A nanobody against a mycobacterial Ltp-like protein, mutant by mutant

The target was a putative host cell surface-exposed lipoprotein from Mycobacteriaceae with an Ltp-like helix-turn-helix region, and the sequence used may be just one domain of it. The site was a mostly helical surface mixing nonpolar and acidic side chains, contacted by all three of the nanobody's binding loops (CDRs).

Target sequence: MSPASQQNAVRKAQEYLAISAFSRSGLIGQLEYEGFSTADATFAVDSITVDWNEQAVEKAQEYLSISAFSPQGLVEQLEYEGFTPSQAAYGVSIAYQ

Starting nanobody: QVQLQESGGGLVQAGGSLRLSCAASGTDVSINPGGWYRQAPGKERELVASIKITGRTNYADSVKGRFTISRDNAKNTVYLQMNSLKPEDTAVYYCAVLQPDPETGYYLYLYWGQGTQVTVSS

Structure prediction before any mutation:
């Protein structure tokens, strides 16, 4: 794919991360929703240095700022967002304190 | 339906200040992250500042230290305080809110205001 398309995908991914937290698969899907190819979206997300465990923490904090969750309910919500089971468990373990 | 109404733009001399306001309806700024974007003539729209649900903020490098994003959840309003303005800040400024797309429920949608003009004279 063209270098311009890849660079724009990177810019868009960074814009999303600046405003909200995402799982890796969630951010790739979000770029696909924007119209980027799967290849460009995957390239963009994997070219950015992201701590996906910290993304899970931030997403859990967002959910807790809005509503009450049981710890297991919050883990399940993070998994629904596309976080791995270990990322979701980590995110909840930090945010639920 | 989501509606975002910007105000506070205008003409100001370099070094001056402006405060932009974004009154929201049909969305709740306390549970949906928001931001300010700008588009100068001949340029693509770019993120200026964002505020997350938790209250954490992020800024474009070109505005750090000069601009401050904030929100008033009781008024359902997002603000951008713009200090030490430069001619390079001249642009149309758009408020945006990010919330789930009601058609899919899985993906997010950026809702946009109509924009407010900021012109900084040298």
């Amino acid at each position: 794919m063209s270098p311009a398309s890849q660079q724009n995908a990177v810019r868009k991914a960074q814009e999303y991360l600046a405003i909200s937290a995402f799982s890796r698969s969630g951010l790739i899907g979000q770029l696909e929703y924007e119209g980027f190819s799967t290849a460009d979206a995957t390239f963009a997300v994997d070219s950015i240095t992201v701590d996906w465990n910290e993304q899970a923490v931030e997403k859990a904090q967002e959910y807790l700022s809005i509503s009450a969750f049981s710890p297991q309910g919050l883990v399940e919500q993070l998994e629904y967002e596309g976080f791995t089971p270990s990322q979701a468990a980590y995110g909840v373990s930090i945010a639920y304190q | 339906q989501v509606q975002l109404q910007e105000s506070g733009g205008g003409l100001v001399q370099a070094g001056g200040s402006l405060r932009l306001s974004c009154a929201a309806s049909g969305t709740d700024v306390s549970i949906n992250p928001g931001g300010w974007y700008r588009q100068a003539p001949g340029k693509e729209r770019e993120l200026v500042a964002s505020i997350k649900i938790t209250g954490r903020t992020n800024y474009a490098d070109s505005v750090k230290g000069r601009f401050t994003i904030s929100r008033d959840n009781a008024k359902n309003t997002v603000y951008l305080q713009m200090n030490s303005l430069k001619p390079e800040d001249t642009a149309v400024y758009y408020c945006a809110v990010l919330q789930p797309d009601p058609e899919t429920g899985y993906y997010l949608y950026l809702y946009w205001g109509q924009g407010t003009q900021v012109t900084v004279s040298s």

Every complex here was modeled, and every binding outcome is a prediction rather than a measurement. Residues are numbered sequentially along each chain, not by an antibody scheme. Mutations always belong to the binder, and each mutant was built on the best design so far, the working design.

1. Thr54Tyr, Tyr107Asp and Leu108Phe came together. Thr54 had rested against target Gln61 and Glu62, Tyr107 against Gly29 and Tyr33, and Leu108 against Phe22, with a backbone hydrogen bond to Gln30. The model suggested that this left affinity lower than before. No reliable pose emerged, so the cause could not be assigned.

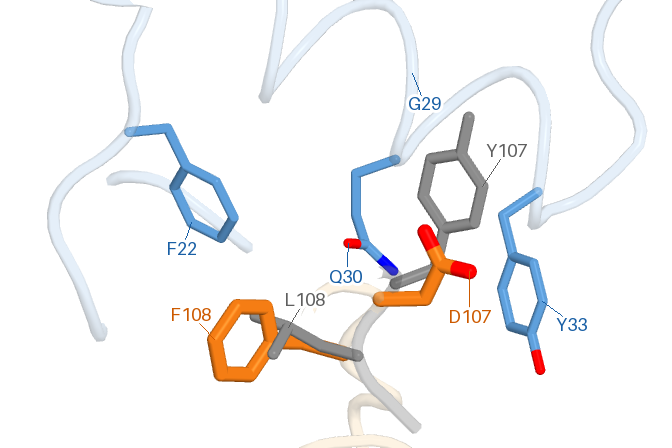
Leu108Phe and Tyr107Asp near target Phe22, Gln30 and Tyr33, with old side chains gray, new ones orange and target residues blue. Throughout, dashed lines are the polar contacts of just the one model drawn; the text counts only contacts that most of the models share.

2. Lys52Asn and Asn58Leu changed CDR2, where Lys52 had packed on target Ile19 and formed a salt bridge with Glu58, while the binder's Asn58 grazed Ala18. The predicted interface was plausibly less stable. The binder's placement was uncertain, and either mutation could have been responsible.

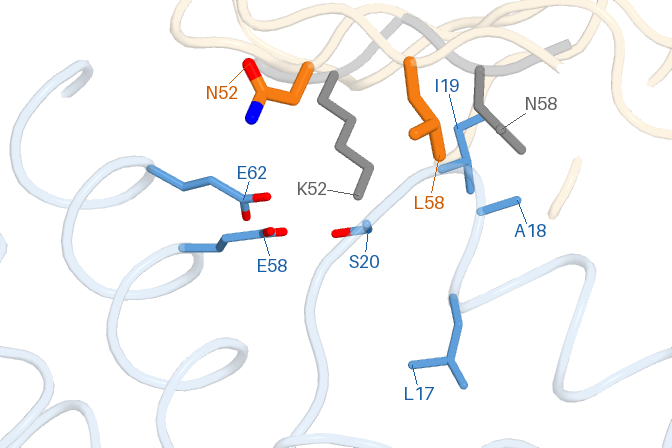
Lys52Asn and Asn58Leu near target Ala18, Ile19 and Glu58.

3. Ile31Leu, Leu98Thr and Tyr107Asp altered side chains lying against target Ile66, Tyr16 and Ile19, and Gly29 and Tyr33, respectively. By prediction, this mutant may well bind less tightly than the working design. It gave no dependable pose, though the more polar threonine and aspartate could have cost nonpolar packing.

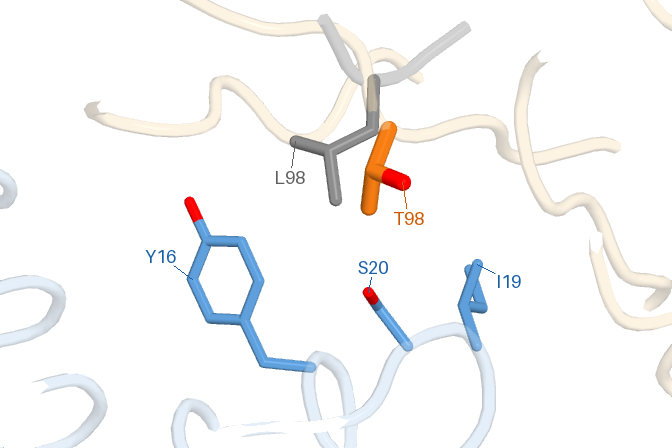
Leu98Thr near target Tyr16 and Ile19.

4. Ser50Tyr and Lys52Ser replaced two residues touching target Ile19. Ser50 had also hydrogen-bonded to the backbone of Ala18, and Lys52 had paired with Glu58. Predicted binding deteriorated. The model settled on no clear complex, but a tyrosine may have been too bulky so near the target's backbone.

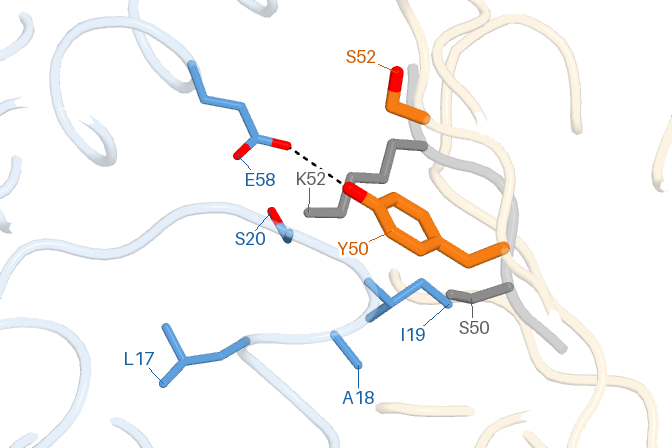
Ser50Tyr and Lys52Ser near target Ala18, Ile19 and Glu58.

5. Tyr106Arg exchanged a CDR3 ring that had leaned on target Tyr80. It produced tighter predicted binding and joined the working design. The arginine made no consistent contact, while the binder's framework Leu47 now touched target Glu15. A positive charge might suit this acidic target, but the contacts did not clearly explain the gain.

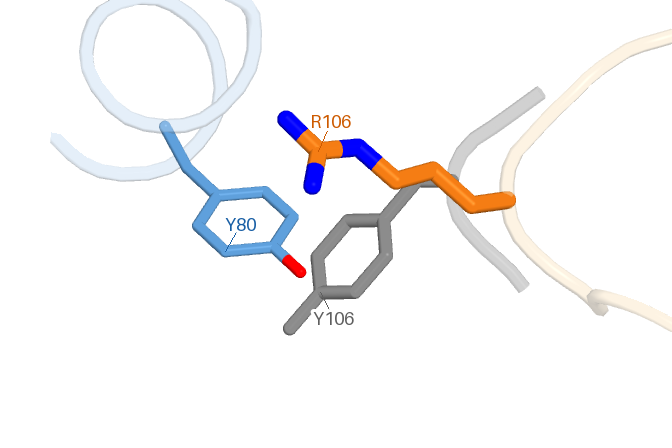
Tyr106Arg near target Tyr80.

6. Lys52Met removed the charge from a residue that now hydrogen-bonded to the backbone of target Leu17, packed on Ala18, Ile19 and Glu58, and formed the Glu58 salt bridge. The modeling suggested that it greatly loosened binding, and no trustworthy pose remained. In this background, the lysine's polar contacts may have helped position CDR2.

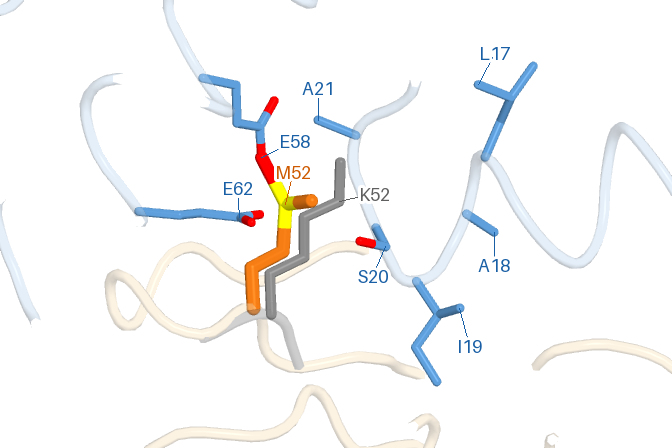
Lys52Met near target Leu17, Ile19 and Glu58.

7. Ile53Val shortened a side chain resting on target Glu62, and Leu110Glu charged a CDR3 position with no regular partner. The model suggested that affinity was far higher than before, and both were carried forward. Val53 packed on target Ile66. Glu110 formed a salt bridge with Lys12 and a hydrogen bond with Tyr16, despite the like charge of Glu34 nearby. These polar contacts were a likely source of the gain, although neither mutation was tested alone.

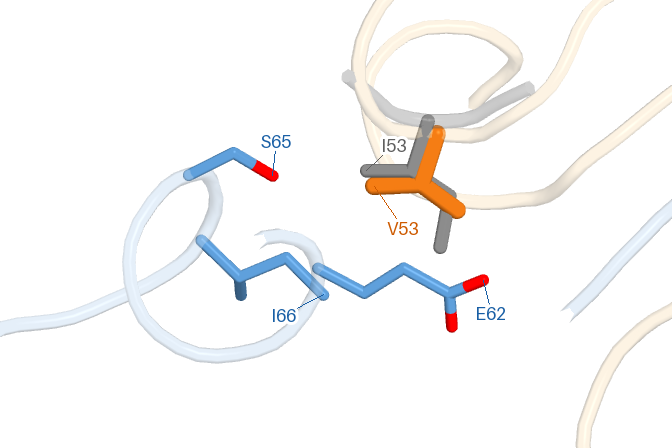
Ile53Val near target Glu62, Ser65 and Ile66.

8. Val53Asn, Arg56Asn and Arg106Asn introduced three asparagines. Val53 had touched target Ile66, Arg56 had formed a salt bridge with Glu58, and Arg106 by now reached Glu81 and the backbone of Tyr80. The modeled interface was plausibly less stable. Asn53 lay against Glu62 instead, the other two found no lasting partners, and the binder's Glu44 lost its packing on target Arg11. Giving up the nonpolar Ile66 contact was one possible cause.

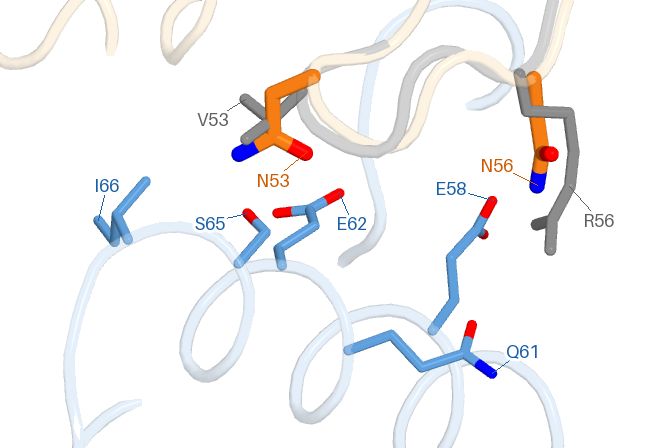
Val53Asn and Arg56Asn near target Glu58, Glu62 and Ile66.

9. Ser50Arg, Thr54Ser and Arg56Tyr changed the residues meeting target Ala18 and Ile19, Gln61 and Glu62, and Glu58, respectively. The prediction was that this mutant may well bind far less tightly than the working design. No convincing pose was found. Crowding at position 50 was again a suspect, though not an isolated one.

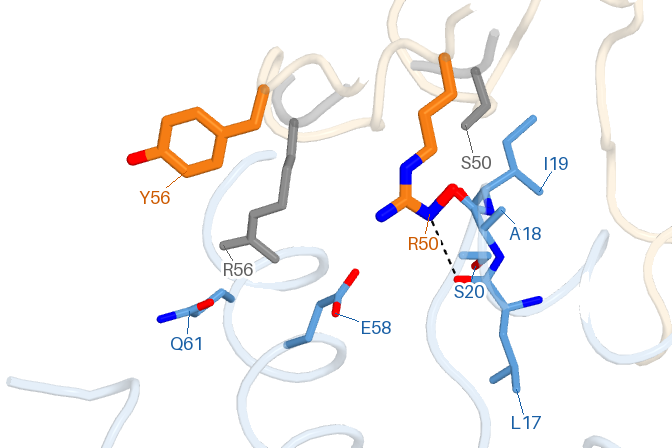
Ser50Arg and Arg56Tyr near target Ala18, Ile19 and Glu58.

10. Leu108Gly removed the side chain covering target Phe22, and Glu110Leu replaced the partner of target Lys12 and Tyr16. Computed binding deteriorated sharply. Gly108 made backbone hydrogen bonds to Gln30 and Tyr16, Leu110 packed on Glu15, Tyr16 and Ile19, and several framework contacts shifted. The new packing apparently could not make up for losing both the Phe22 contact and the salt bridge.

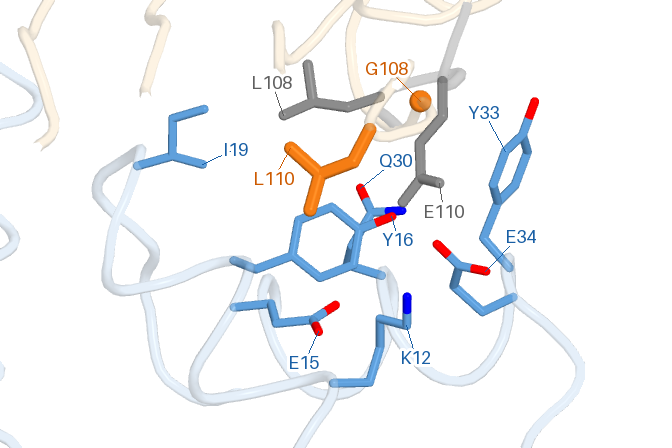
Glu110Leu and Leu108Gly near target Lys12, Tyr16 and Gln30.

11. Lys52Tyr, Asp101Trp and Tyr109Asp came next. Lys52 had been paired with target Glu58, Asp101 had hydrogen-bonded to target Tyr33, and Tyr109 had packed on the same ring. The mutant showed much looser predicted binding. Tyr52 kept the hydrogen bond to target Leu17 and reached Ser20 but could form no salt bridge. Trp101 made no stable contact, while Asp109 hydrogen-bonded to Tyr33. Reduced packing around that ring may have contributed.

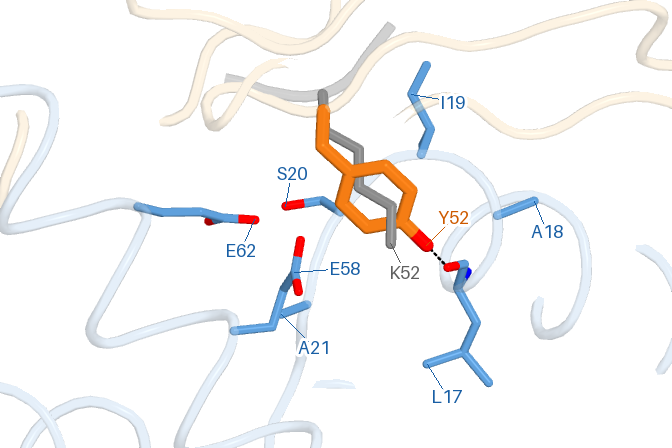
Lys52Tyr near target Leu17, Ser20 and Glu58.

12. Arg56Asn, this time alone, replaced a salt-bridge partner of target Glu58. The modeled complex suggested that binding was essentially unchanged, and the working design kept its arginine. Asn56 had no steady partner, so the bridge seemed dispensable, perhaps because the binder's Lys52 also paired with Glu58.

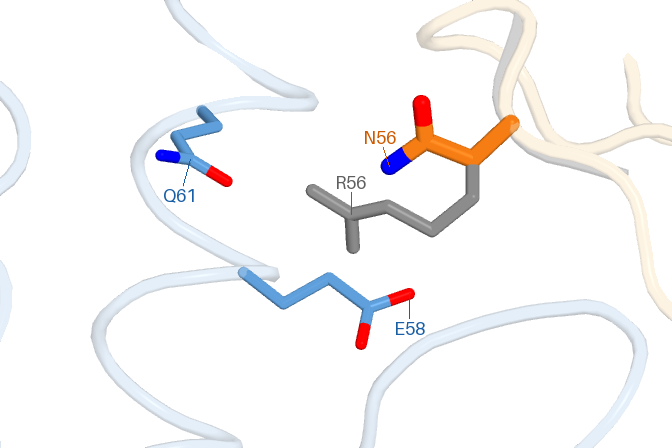
Arg56Asn near target Glu58 and Gln61.

13. Arg106Tyr, Leu108Tyr and Glu110Leu changed the CDR3 residues meeting target Tyr80 and Glu81, Phe22 and Gln30, and Lys12 and Tyr16, respectively. The model suggested that affinity ended up far lower than before. Tyr106 packed on Tyr80 and Tyr108 preserved its predecessor's contacts, but Leu110 only brushed the target. The framework shifted much as in mutant 10, making the shared loss of Glu110 the likeliest cause.

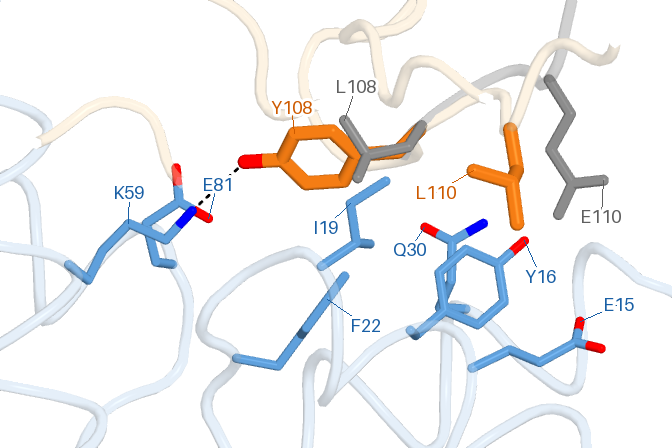
Leu108Tyr and Glu110Leu near target Tyr16, Phe22 and Gln30.

14. Arg106Asp reversed the charge of a residue that had touched target Glu81 and hydrogen-bonded to the backbone of Tyr80. The predicted interface was plausibly as stable as before, and the arginine stayed. Asp106 also hydrogen-bonded to Tyr80. Since either charge served here, simple attraction was a doubtful explanation for mutant 5.

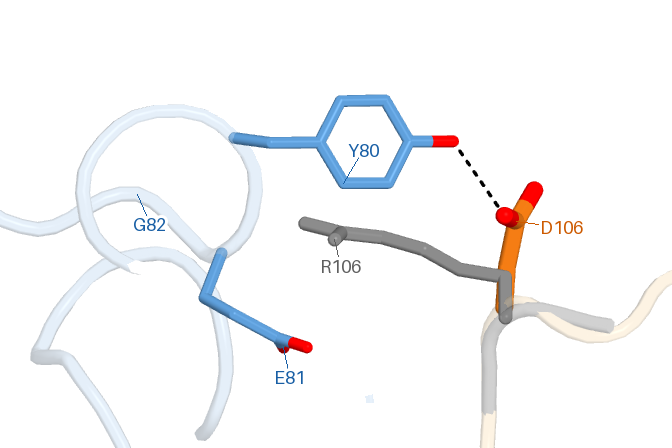
Arg106Asp near target Tyr80 and Glu81.

15. Gly34Ser, Lys52Met and Tyr109Arg were combined. Gly34 had no persistent contact, Lys52 had met target Leu17, Ala18, Ile19 and Glu58, and Tyr109 had lain against target Tyr33. By prediction, this mutant may well bind more tightly, and it became the working design. Met52 packed on Ile19, Ser20 and Glu58, while Ser34 and Arg109 only grazed Ile19 and Tyr33, respectively. The binder's Thr54 gained a hydrogen bond to Glu58, and Val53 reached Glu62. These contacts, or the anchor at Glu110, may explain why methionine was tolerated here but not in mutant 6. No single mutation could be credited.

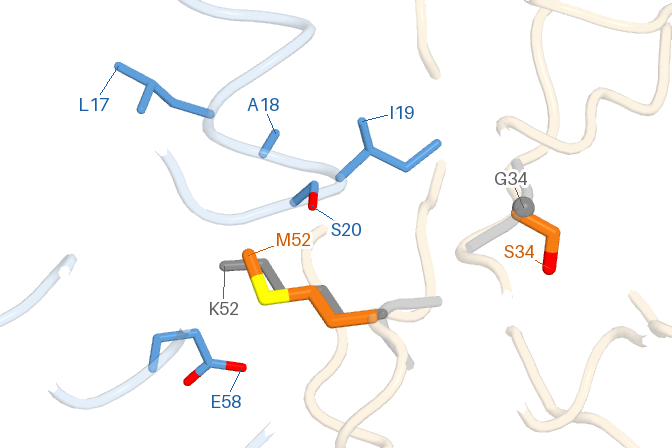
Lys52Met and Gly34Ser near target Ile19, Ser20 and Glu58.

16. Ser50Leu and Asn58Met replaced two residues that both now hydrogen-bonded to the backbone of target Ala18. Predicted binding deteriorated greatly. Leu50 packed on Ala18 and Ile19, Met58 scarcely reached Ala18, and the binder's Leu47 and Met52 lost contacts. Neither new side chain could supply the hydrogen bonds, which probably left the target's backbone without its polar partners.

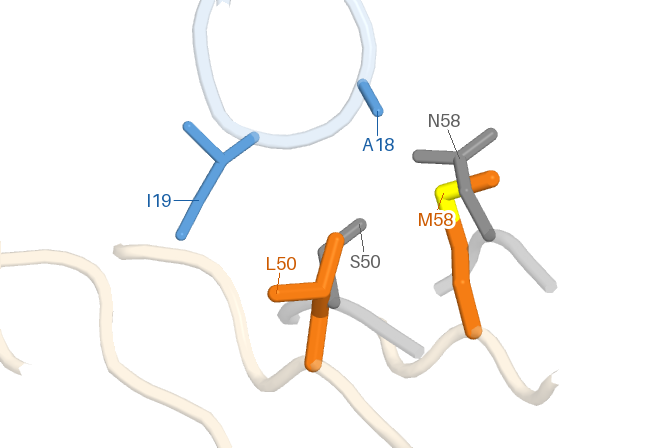
Ser50Leu and Asn58Met near target Ala18 and Ile19.

17. Pro33Asp changed a CDR1 residue that had sat against target Ile19. It produced far looser predicted binding, with no credible pose. A charge beside that nonpolar side chain would likely be costly, and the loop may also have missed proline's rigidity.

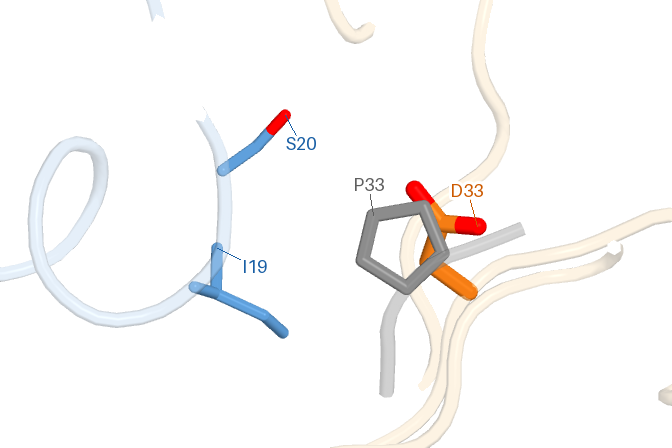
Pro33Asp near target Ile19 and Ser20.

The best design was mutant 15, which carried Gly34Ser, Lys52Met, Ile53Val, Tyr106Arg, Tyr109Arg and Leu110Glu. It was predicted to bind far better than the starting nanobody, with a confidently modeled interface.

Final nanobody: QVQLQESGGGLVQAGGSLRLSCAASGTDVSINPSGWYRQAPGKERELVASIMVTGRTNYADSVKGRFTISRDNAKNTVYLQMNSLKPEDTAVYYCAVLQPDPETGRYLREYWGQGTQVTVSS

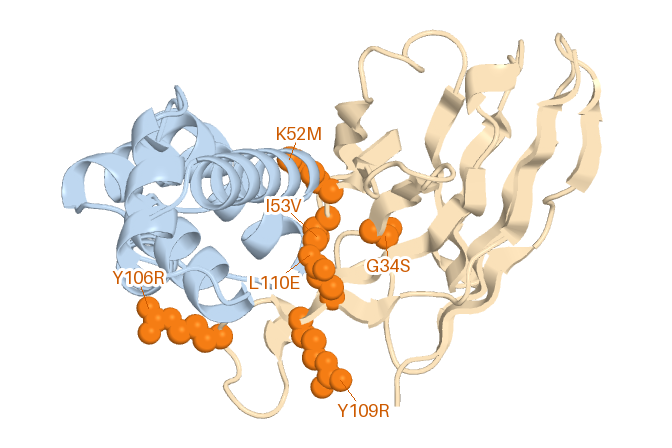
The final complex, with the target pale blue, the binder pale orange and side chains that differ from the start as orange spheres.

For this target, the predictions favored nonpolar cover for Ile19 from binder Pro33, Met52 and Leu98, beside polar side chains at binder positions 50 and 58 that hydrogen-bond to the target's Ala18 backbone. They also favored glutamate at binder position 110, opposite target Lys12. Binder Ile31 and Val53 covered target Ile66, Leu108 covered Phe22, and Asp101 and Tyr107 held Tyr33, though these contributions were never isolated.

Binder positions 56 and 106 were more forgiving, while position 52 accepted lysine or methionine depending on the surrounding sequence. The predictions argued against aspartate at position 33 and, from combined mutants only, against larger residues at 50, aspartate at 107 and a return to leucine at 110.